Biochemist: The target is an FMN-binding protein from Paraclostridium: MKNLVGKAKELKIKKIDTSYFSHLDDGIYEGEYTINPVSVKVSLEIKESKIRNIKIISHDKGLGGKAEKITADVIDAQSLDVDVVSGATVSSKCILKSIENALIK

The starting antibody Fv, numbered sequentially along each chain, is: VH: QVQLQQSGAEVKKPGESLKISCEASGYSFTDDWIGWVRQMPGKGLEWMGIIYPKNSETRYSPPFQGQVTITADRSITTAYLEWSSLKASDTAMYYCARVTGSPDYYSFDPWGQGTLVTVSS VL: DIQMTQSPDSLAVSLGERATINCESSQTLQRYPNRLPAVAWYQQKPGQPPKLLISWVKIRASGVPDRFSGSGSGTSFTLTISSLQAEDVAVYYCQQSFDGIATFGQGTRLEIK

Predicted starting complex, target first:
Amino acid sequence: MKNLVGKAKELKIKKIDTSYFSHLDDGIYEGEYTINPVSVKVSLEIKESKIRNIKIISHDKGLGGKAEKITADVIDAQSLDVDVVSGATVSSKCILKSIENALIK
Amino acid sequence: QVQLQQSGAEVKKPGESLKISCEASGYSFTDDWIGWVRQMPGKGLEWMGIIYPKNSETRYSPPFQGQVTITADRSITTAYLEWSSLKASDTAMYYCARVTGSPDYYSFDPWGQGTLVTVSS
Amino acid sequence: DIQMTQSPDSLAVSLGERATINCESSQTLQRYPNRLPAVAWYQQKPGQPPKLLISWVKIRASGVPDRFSGSGSGTSFTLTISSLQAEDVAVYYCQQSFDGIATFGQGTRLEIK
Repeated sequence: MKNLVGKAKELKIKKIDTSYFSHLDDGIYEGEYTINPVSVKVSLEIKESKIRNIKIISHDKGLGGKAEKITADVIDAQSLDVDVVSGATVSSKCILKSIENALIK
Repeated sequence: QVQLQQSGAEVKKPGESLKISCEASGYSFTDDWIGWVRQMPGKGLEWMGIIYPKNSETRYSPPFQGQVTITADRSITTAYLEWSSLKASDTAMYYCARVTGSPDYYSFDPWGQGTLVTVSS
Repeated sequence: DIQMTQSPDSLAVSLGERATINCESSQTLQRYPNRLPAVAWYQQKPGQPPKLLISWVKIRASGVPDRFSGSGSGTSFTLTISSLQAEDVAVYYCQQSFDGIATFGQGTRLEIK
């Protein structure tokens, strides 16, 4: 994995939280991101200015069960400012960036 | 279990008034909008309007604005569709349905069983 | 006022084969690039009220078999039944609710060939 982890560490995730969510209409939002060969697509439910649900619609093989931790942490914090999963920096960043892209584009 | 129970079938003459009901149960009545949908015999579905029972805010489809009145009674968790003067062209099946999503972006689930209104001389 | 036009008006499909129903809106239903359009599909069997199948273009309602799927964006939306069953004989309606004004397609009658 030449520089893949390095590319992921350099990827910046905006610190989006409830102050931003309050400006979003209710609905189902989709976002995706690729740090080749890792690719993630997510679906988010926004209701009453909160992220109610996050589903990983598609991803490269290799995300495993770690994806549930990142999506749960985002929901618990109502913020994208969460820690990456230990040992899964690339996947964590790709998921977080997919969520950011669903909310900002 | 969310249920919408509509009043029974009606046989009326032109010029008569009518108020049909939709009683909601299994959820907080003031939390969701309720809509009315017309289906004329052998025809498709036509959205008539929606009401927010909490404050009685309504929205009507343009063809039905001024033709019917949609109301709600929070004390008995019931929505109503009312005509002051029925026409033969009002003969149809009328459904109530719960609005899901937001009032700007929604679908209908569940639906009531329907109320058949027949208007004939 | 946004029109929803379905095609075909009717179709006959053999058991176990794919059925495809299209719905076209008179204007884009995509208000935000990354939010799904509020497009729903309903099934109405004879003598019954409509039943929600799909919301938000492609999200199946609870209890709806996975042979039903939805797709589309912009102005063009599709309901697909991947393997037609006898109980799928019905009229199908698409529906949009842009800005709180809902309209339905005219309906598509699906029959067994």

Structural biologist: Every structure and binding effect we discuss is computed rather than measured.

Biochemist: Take heavy-chain Ser102Asn with light-chain Arg35Ala. Is the prediction stronger binding, weaker binding or no change?

Structural biologist: Weaker, so the starting design remains the running best. Ser102, in CDR-H3, rests against target Asp26. Arg35, in CDR-L1, forms a salt bridge with target Asp25, hydrogen-bonds to the Asp26 backbone and lies against Gly27 and Tyr29. The new design has no reliable placement, and this pair cannot show which substitution is responsible.

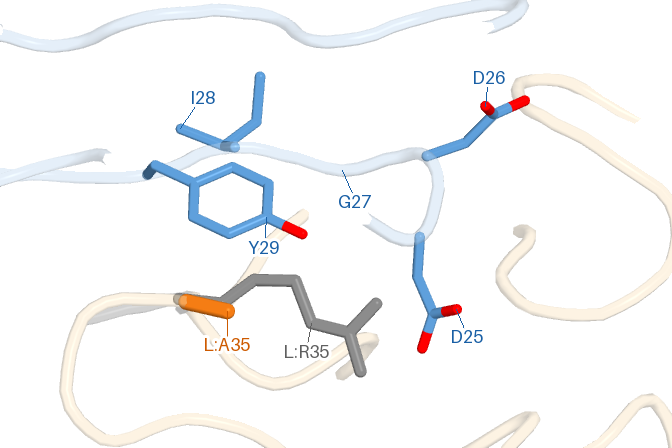
Light-chain Arg35Ala near target Asp25, Asp26 and Tyr29, with the old side chain gray, the new one orange and target residues blue. Only one of the repeated predictions is pictured each time, with dashes for its possible hydrogen bonds; a bond that most other predictions lack is treated as absent in the text.

Biochemist: If we make light-chain Leu36Met, do we lose predicted affinity?

Structural biologist: Yes, a great deal. Leu36 pairs backbone to backbone with target Ile28, on a strand, and packs against Ile28 and Glu30. With methionine, no convincing complex emerges. Both are hydrophobic, so leucine's branched shape probably matters.

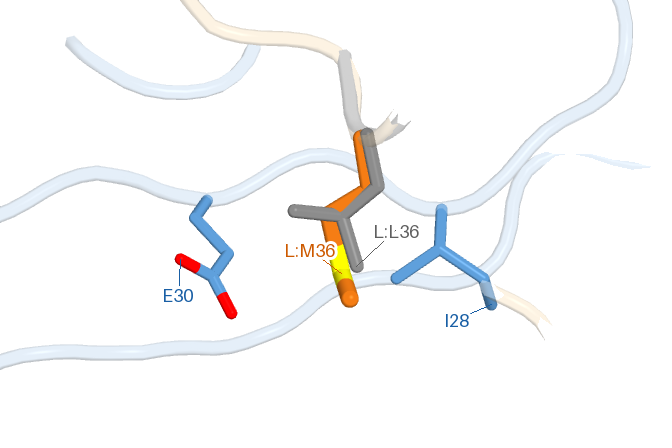
Light-chain Leu36Met beside target Ile28 and Glu30.

Biochemist: Say we engineer in light-chain Arg31Tyr. Predicted gain, loss or no real change?

Structural biologist: A gain, making this the running best. Arg31 only grazes target Asp25, and tyrosine makes no lasting contact, so the benefit may be indirect. Light-chain Tyr32 takes over packing against target Lys105 from Asn34, which now hydrogen-bonds to the target's Ile104 backbone. Light-chain Ile59 also meets target Ile28.

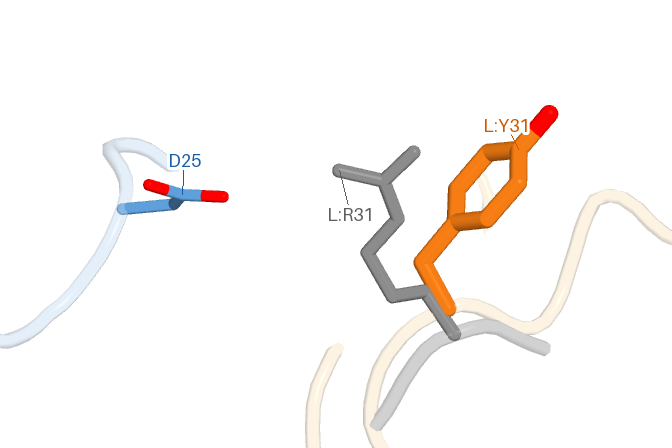
Light-chain Arg31Tyr near target Asp25.

Biochemist: Where does the prediction put heavy-chain Pro103Lys: stronger, weaker or unchanged?

Structural biologist: Stronger, and it joins Tyr31 in the running best. Neither residue at this CDR-H3 position touches the target consistently, and light-chain Ile59 loses its contact with target Ile28. The contacts don't explain the gain.

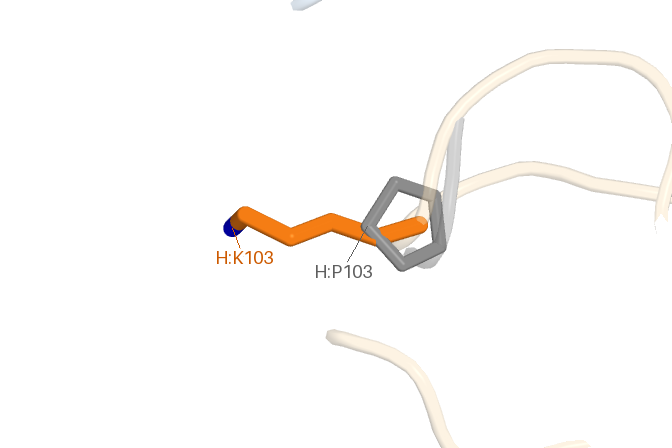
Heavy-chain Pro103Lys, with no target residue close enough to draw.

Biochemist: Does light-chain Arg35Ile cost predicted affinity?

Structural biologist: Yes, heavily, and the modelled binding arrangement becomes uncertain. Isoleucine cannot replace arginine's salt bridge with target Asp25, and its branching next to the backbone may also suit this loop poorly.

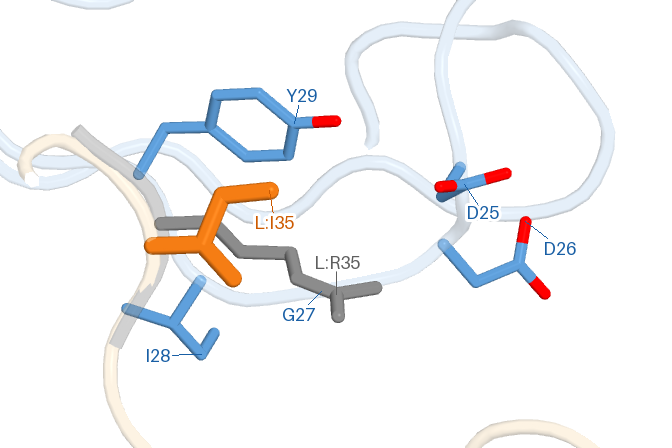
Light-chain Arg35Ile near target Asp25, Asp26 and Tyr29.

Biochemist: Suppose we combine heavy-chain Ser102Thr and Tyr105Ile. Gain, loss or neither?

Structural biologist: Neither, by prediction, so the running best stands. Thr102 touches target Glu48 where serine touched Asp26, and Ile105 gives up tyrosine's packing on target Asp25. Either these contacts matter little or the changes offset each other.

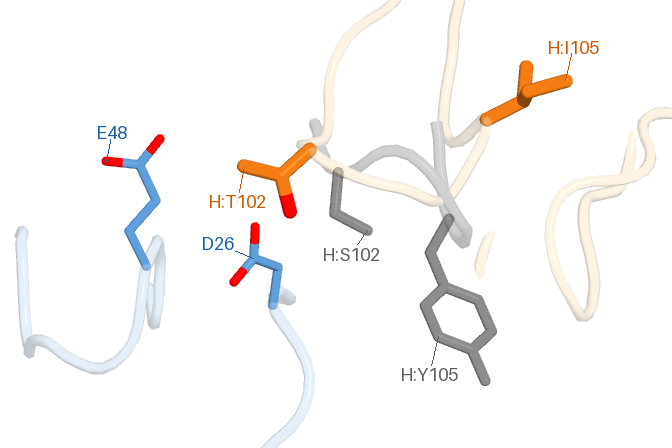
Heavy-chain Ser102Thr and Tyr105Ile with target Asp26 and Glu48, the old binder laid onto the new pose.

Biochemist: Is heavy-chain Gly101Ala stronger, weaker or unchanged?

Structural biologist: Predicted binding is about the same, and we keep glycine. Its backbone hydrogen bond to target Lys47 disappears with alanine. Light-chain Arg35 loses its salt bridge to target Asp25 and its Gly27 contact, while heavy-chain Asp104 approaches the similarly charged Asp25. These changes sound unfavorable, so the contacts leave the tie unexplained.

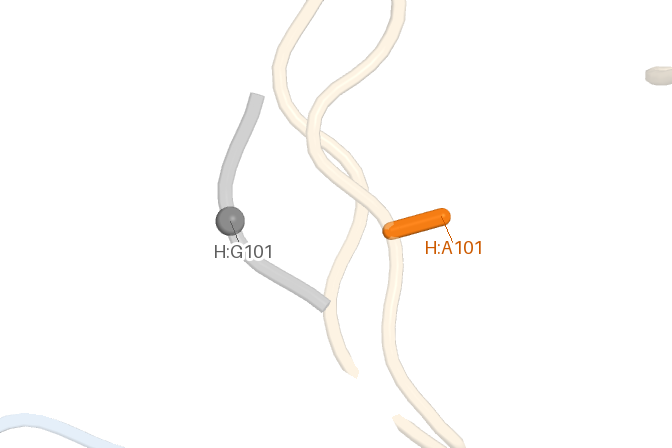
Heavy-chain Gly101Ala, the old binder laid onto the new pose, with no target residue close enough to draw.

Biochemist: Do we lose affinity with light-chain Arg35Ala alone?

Structural biologist: Yes, predicted affinity falls. Alanine still touches target Tyr29 but loses the links to Asp25, Asp26 and Gly27, and heavy-chain Asp104 nears target Asp25. New hydrogen bonds from light-chain Tyr32 to target Tyr20 and the Leu103 backbone apparently cannot compensate.

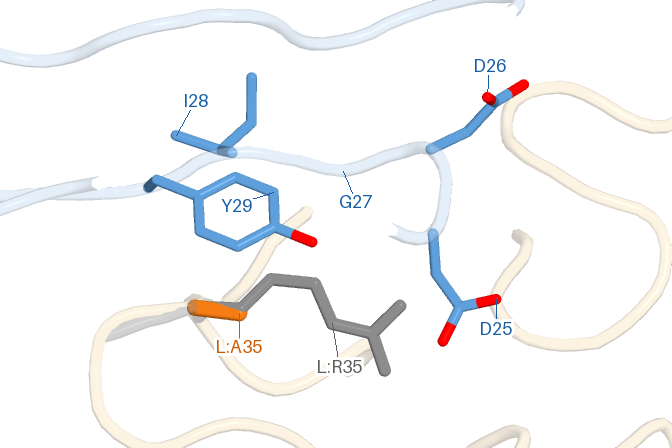
Light-chain Arg35Ala near target Asp25, Gly27 and Tyr29.

Biochemist: Say we introduce light-chain Leu36Arg. Gain, loss or no real change?

Structural biologist: A large predicted loss, with no dependable docking position. A long, charged side chain probably fits poorly where leucine covers target Ile28, even with Glu30 nearby. Like methionine, arginine could offer the same backbone bond, which again points to side-chain fit.

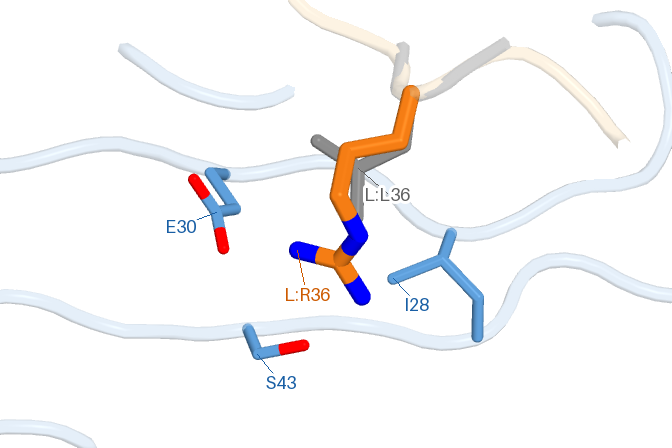
Light-chain Leu36Arg near target Ile28, Glu30 and Ser43, the variant laid onto the earlier design's pose.

Biochemist: How would you class heavy-chain Tyr105Lys: stronger, weaker or unchanged?

Structural biologist: Essentially unchanged in the prediction, so tyrosine stays. It packs on target Asp25, whereas lysine merely brushes Asp25 and Asp26, forming no salt bridge. Light-chain Asn34 trades its hydrogen bond to target Asn101 and packing on Ala102 for an Ala102 backbone bond. Light-chain Ile59 regains target Ile28, while Arg35 leaves target Gly27.

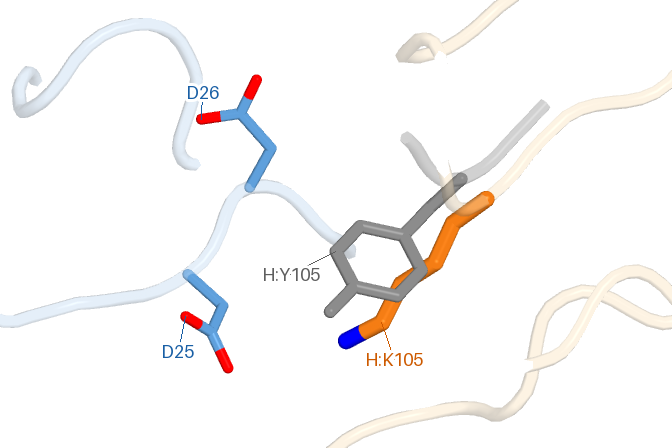
Heavy-chain Tyr105Lys beside target Asp25 and Asp26.

Biochemist: If we make heavy-chain Tyr105Arg, does predicted affinity drop?

Structural biologist: Yes, sharply. Tyrosine's contact with target Asp25 gives way to a complex that cannot be placed with confidence. Lysine is tolerated, so neither positive charge nor losing the ring accounts for this, and the cause is unclear.

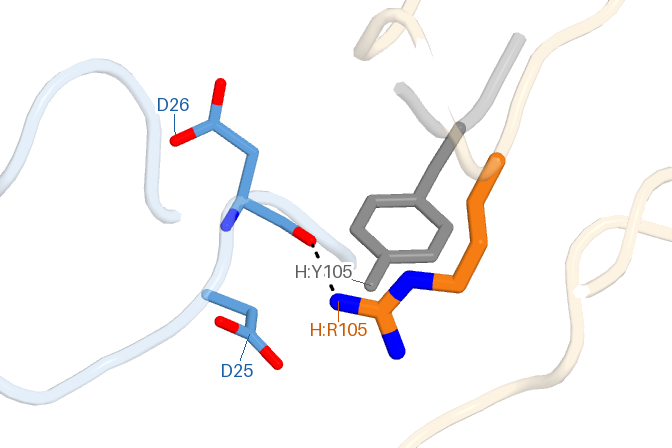
Heavy-chain Tyr105Arg beside target Asp25 and Asp26.

Biochemist: Say we pair light-chain Tyr31Arg with Arg35Gln. Gain, loss or neither?

Structural biologist: A predicted loss. Gln35 keeps the hydrogen bond to target Asp26's backbone and the Tyr29 packing, but loses Asp25 and Gly27. The restored Arg31 takes over the Asp25 salt bridge, which evidently isn't enough. Either substitution could contribute.

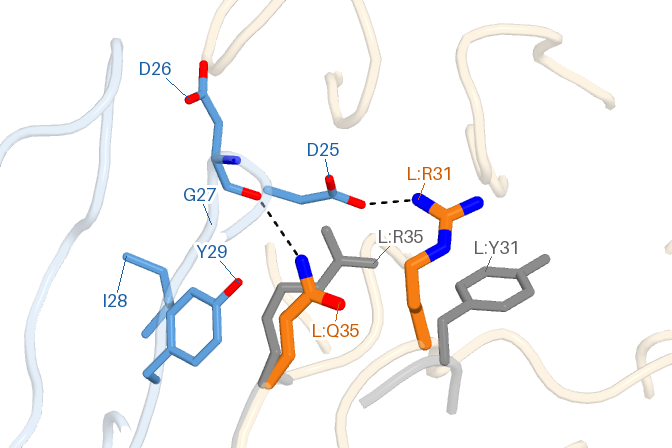
Light-chain Arg35Gln and Tyr31Arg near target Asp25, Asp26 and Tyr29.

Biochemist: Does light-chain Arg35His come out stronger, weaker or level?

Structural biologist: Weaker, the prediction says. Histidine preserves the bond to target Asp26's backbone and the packing on Gly27 and Tyr29, losing only the Asp25 salt bridge. Being shorter and mostly neutral, it probably complements this acidic loop less well.

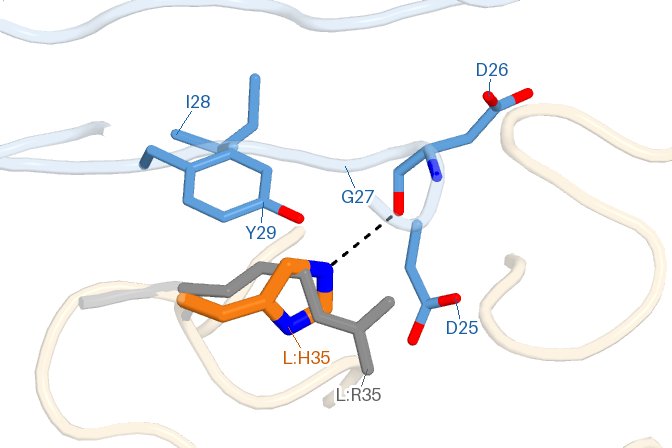
Light-chain Arg35His near target Asp25, Asp26 and Tyr29.

Biochemist: Would light-chain Arg35Leu sacrifice affinity?

Structural biologist: Yes, predicted binding weakens. Leucine covers target Gly27 and Tyr29 but makes neither polar link to Asp25 or Asp26. Packing alone seems insufficient.

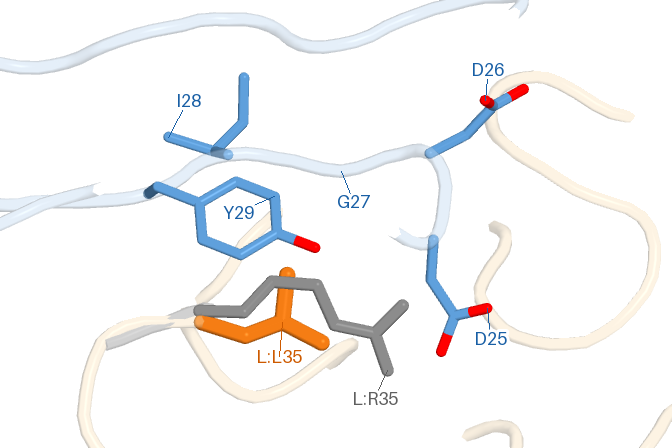
Light-chain Arg35Leu near target Asp25, Gly27 and Tyr29.

Biochemist: Suppose we build heavy-chain Tyr105Lys with light-chain Ile59His. Gain, loss or no real change?

Structural biologist: A predicted loss. Lys105 again skims target Asp25 and Asp26, with similar shifts at light-chain Asn34 and Arg35. In CDR-L2, Ile59 lightly touches target Ile28, and histidine only grazes Ile28, Glu30 and Ser43. Since Lys105 alone is neutral, histidine is the likely cause, perhaps as a more polar neighbor for target Ile28.

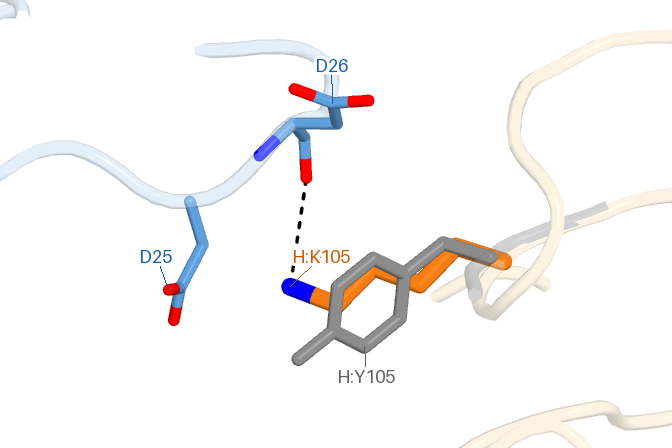
Heavy-chain Tyr105Lys beside target Asp25 and Asp26.

Biochemist: Sort light-chain Tyr32Asn with Asp99Ser: stronger, weaker or unchanged?

Structural biologist: Predicted stronger, and both enter the running best. Asn32 packs on target Lys105 as tyrosine does, while position 99, in CDR-L3, makes no persistent contact either way. Light-chain Ile59 regains target Ile28. Light-chain Arg35 leaves target Gly27 and packs on Asp25 without the salt bridge, so that bridge cannot be arginine's whole value. Neither substitution can be credited separately.

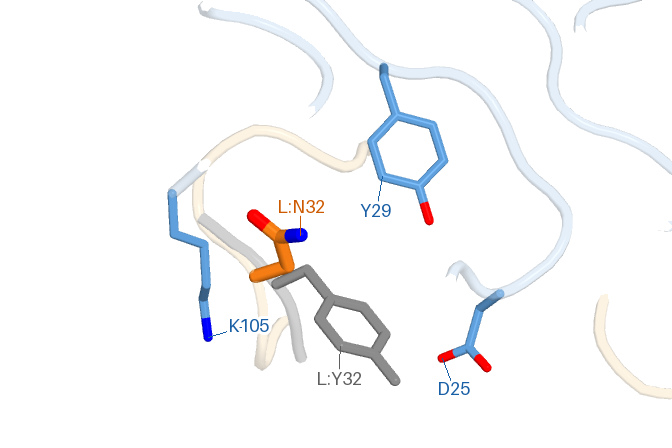
Light-chain Tyr32Asn with target Asp25, Tyr29 and Lys105.

Biochemist: Which design is best overall?

Structural biologist: That last one, carrying heavy-chain Pro103Lys and light-chain Arg31Tyr, Tyr32Asn and Asp99Ser. It is predicted to bind far better than the start, with moderate confidence in its interface: VH: QVQLQQSGAEVKKPGESLKISCEASGYSFTDDWIGWVRQMPGKGLEWMGIIYPKNSETRYSPPFQGQVTITADRSITTAYLEWSSLKASDTAMYYCARVTGSKDYYSFDPWGQGTLVTVSS VL: DIQMTQSPDSLAVSLGERATINCESSQTLQYNPNRLPAVAWYQQKPGQPPKLLISWVKIRASGVPDRFSGSGSGTSFTLTISSLQAEDVAVYYCQQSFSGIATFGQGTRLEIK

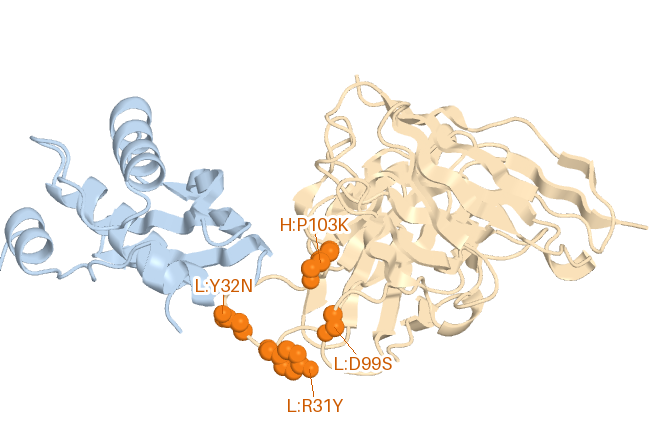
The final complex, with the target pale blue, the binder pale orange and side chains differing from the start as orange spheres.

Biochemist: What does this target want from a binder?

Structural biologist: The predictions favor an interface centered on CDR-L1. Light-chain position 35 prefers arginine, long and positively charged, against target Asp25, Asp26 and Tyr29, and position 36 prefers leucine against Ile28 and Glu30. Light-chain Asn34 bonds to the backbones of target Glu30 and Asn101, Trp56 covers target Gly27 and Ile28, and Lys58 pairs with target Glu30, though none is varied here. Hydrophobic light-chain Ile59 also seems worth keeping.

Avoid shorter or uncharged replacements for light-chain Arg35, methionine or arginine at light-chain 36, and arginine at heavy-chain 105. The predicted gains come from the margins, so the approach favored is to preserve the central contacts and vary the loop positions around them.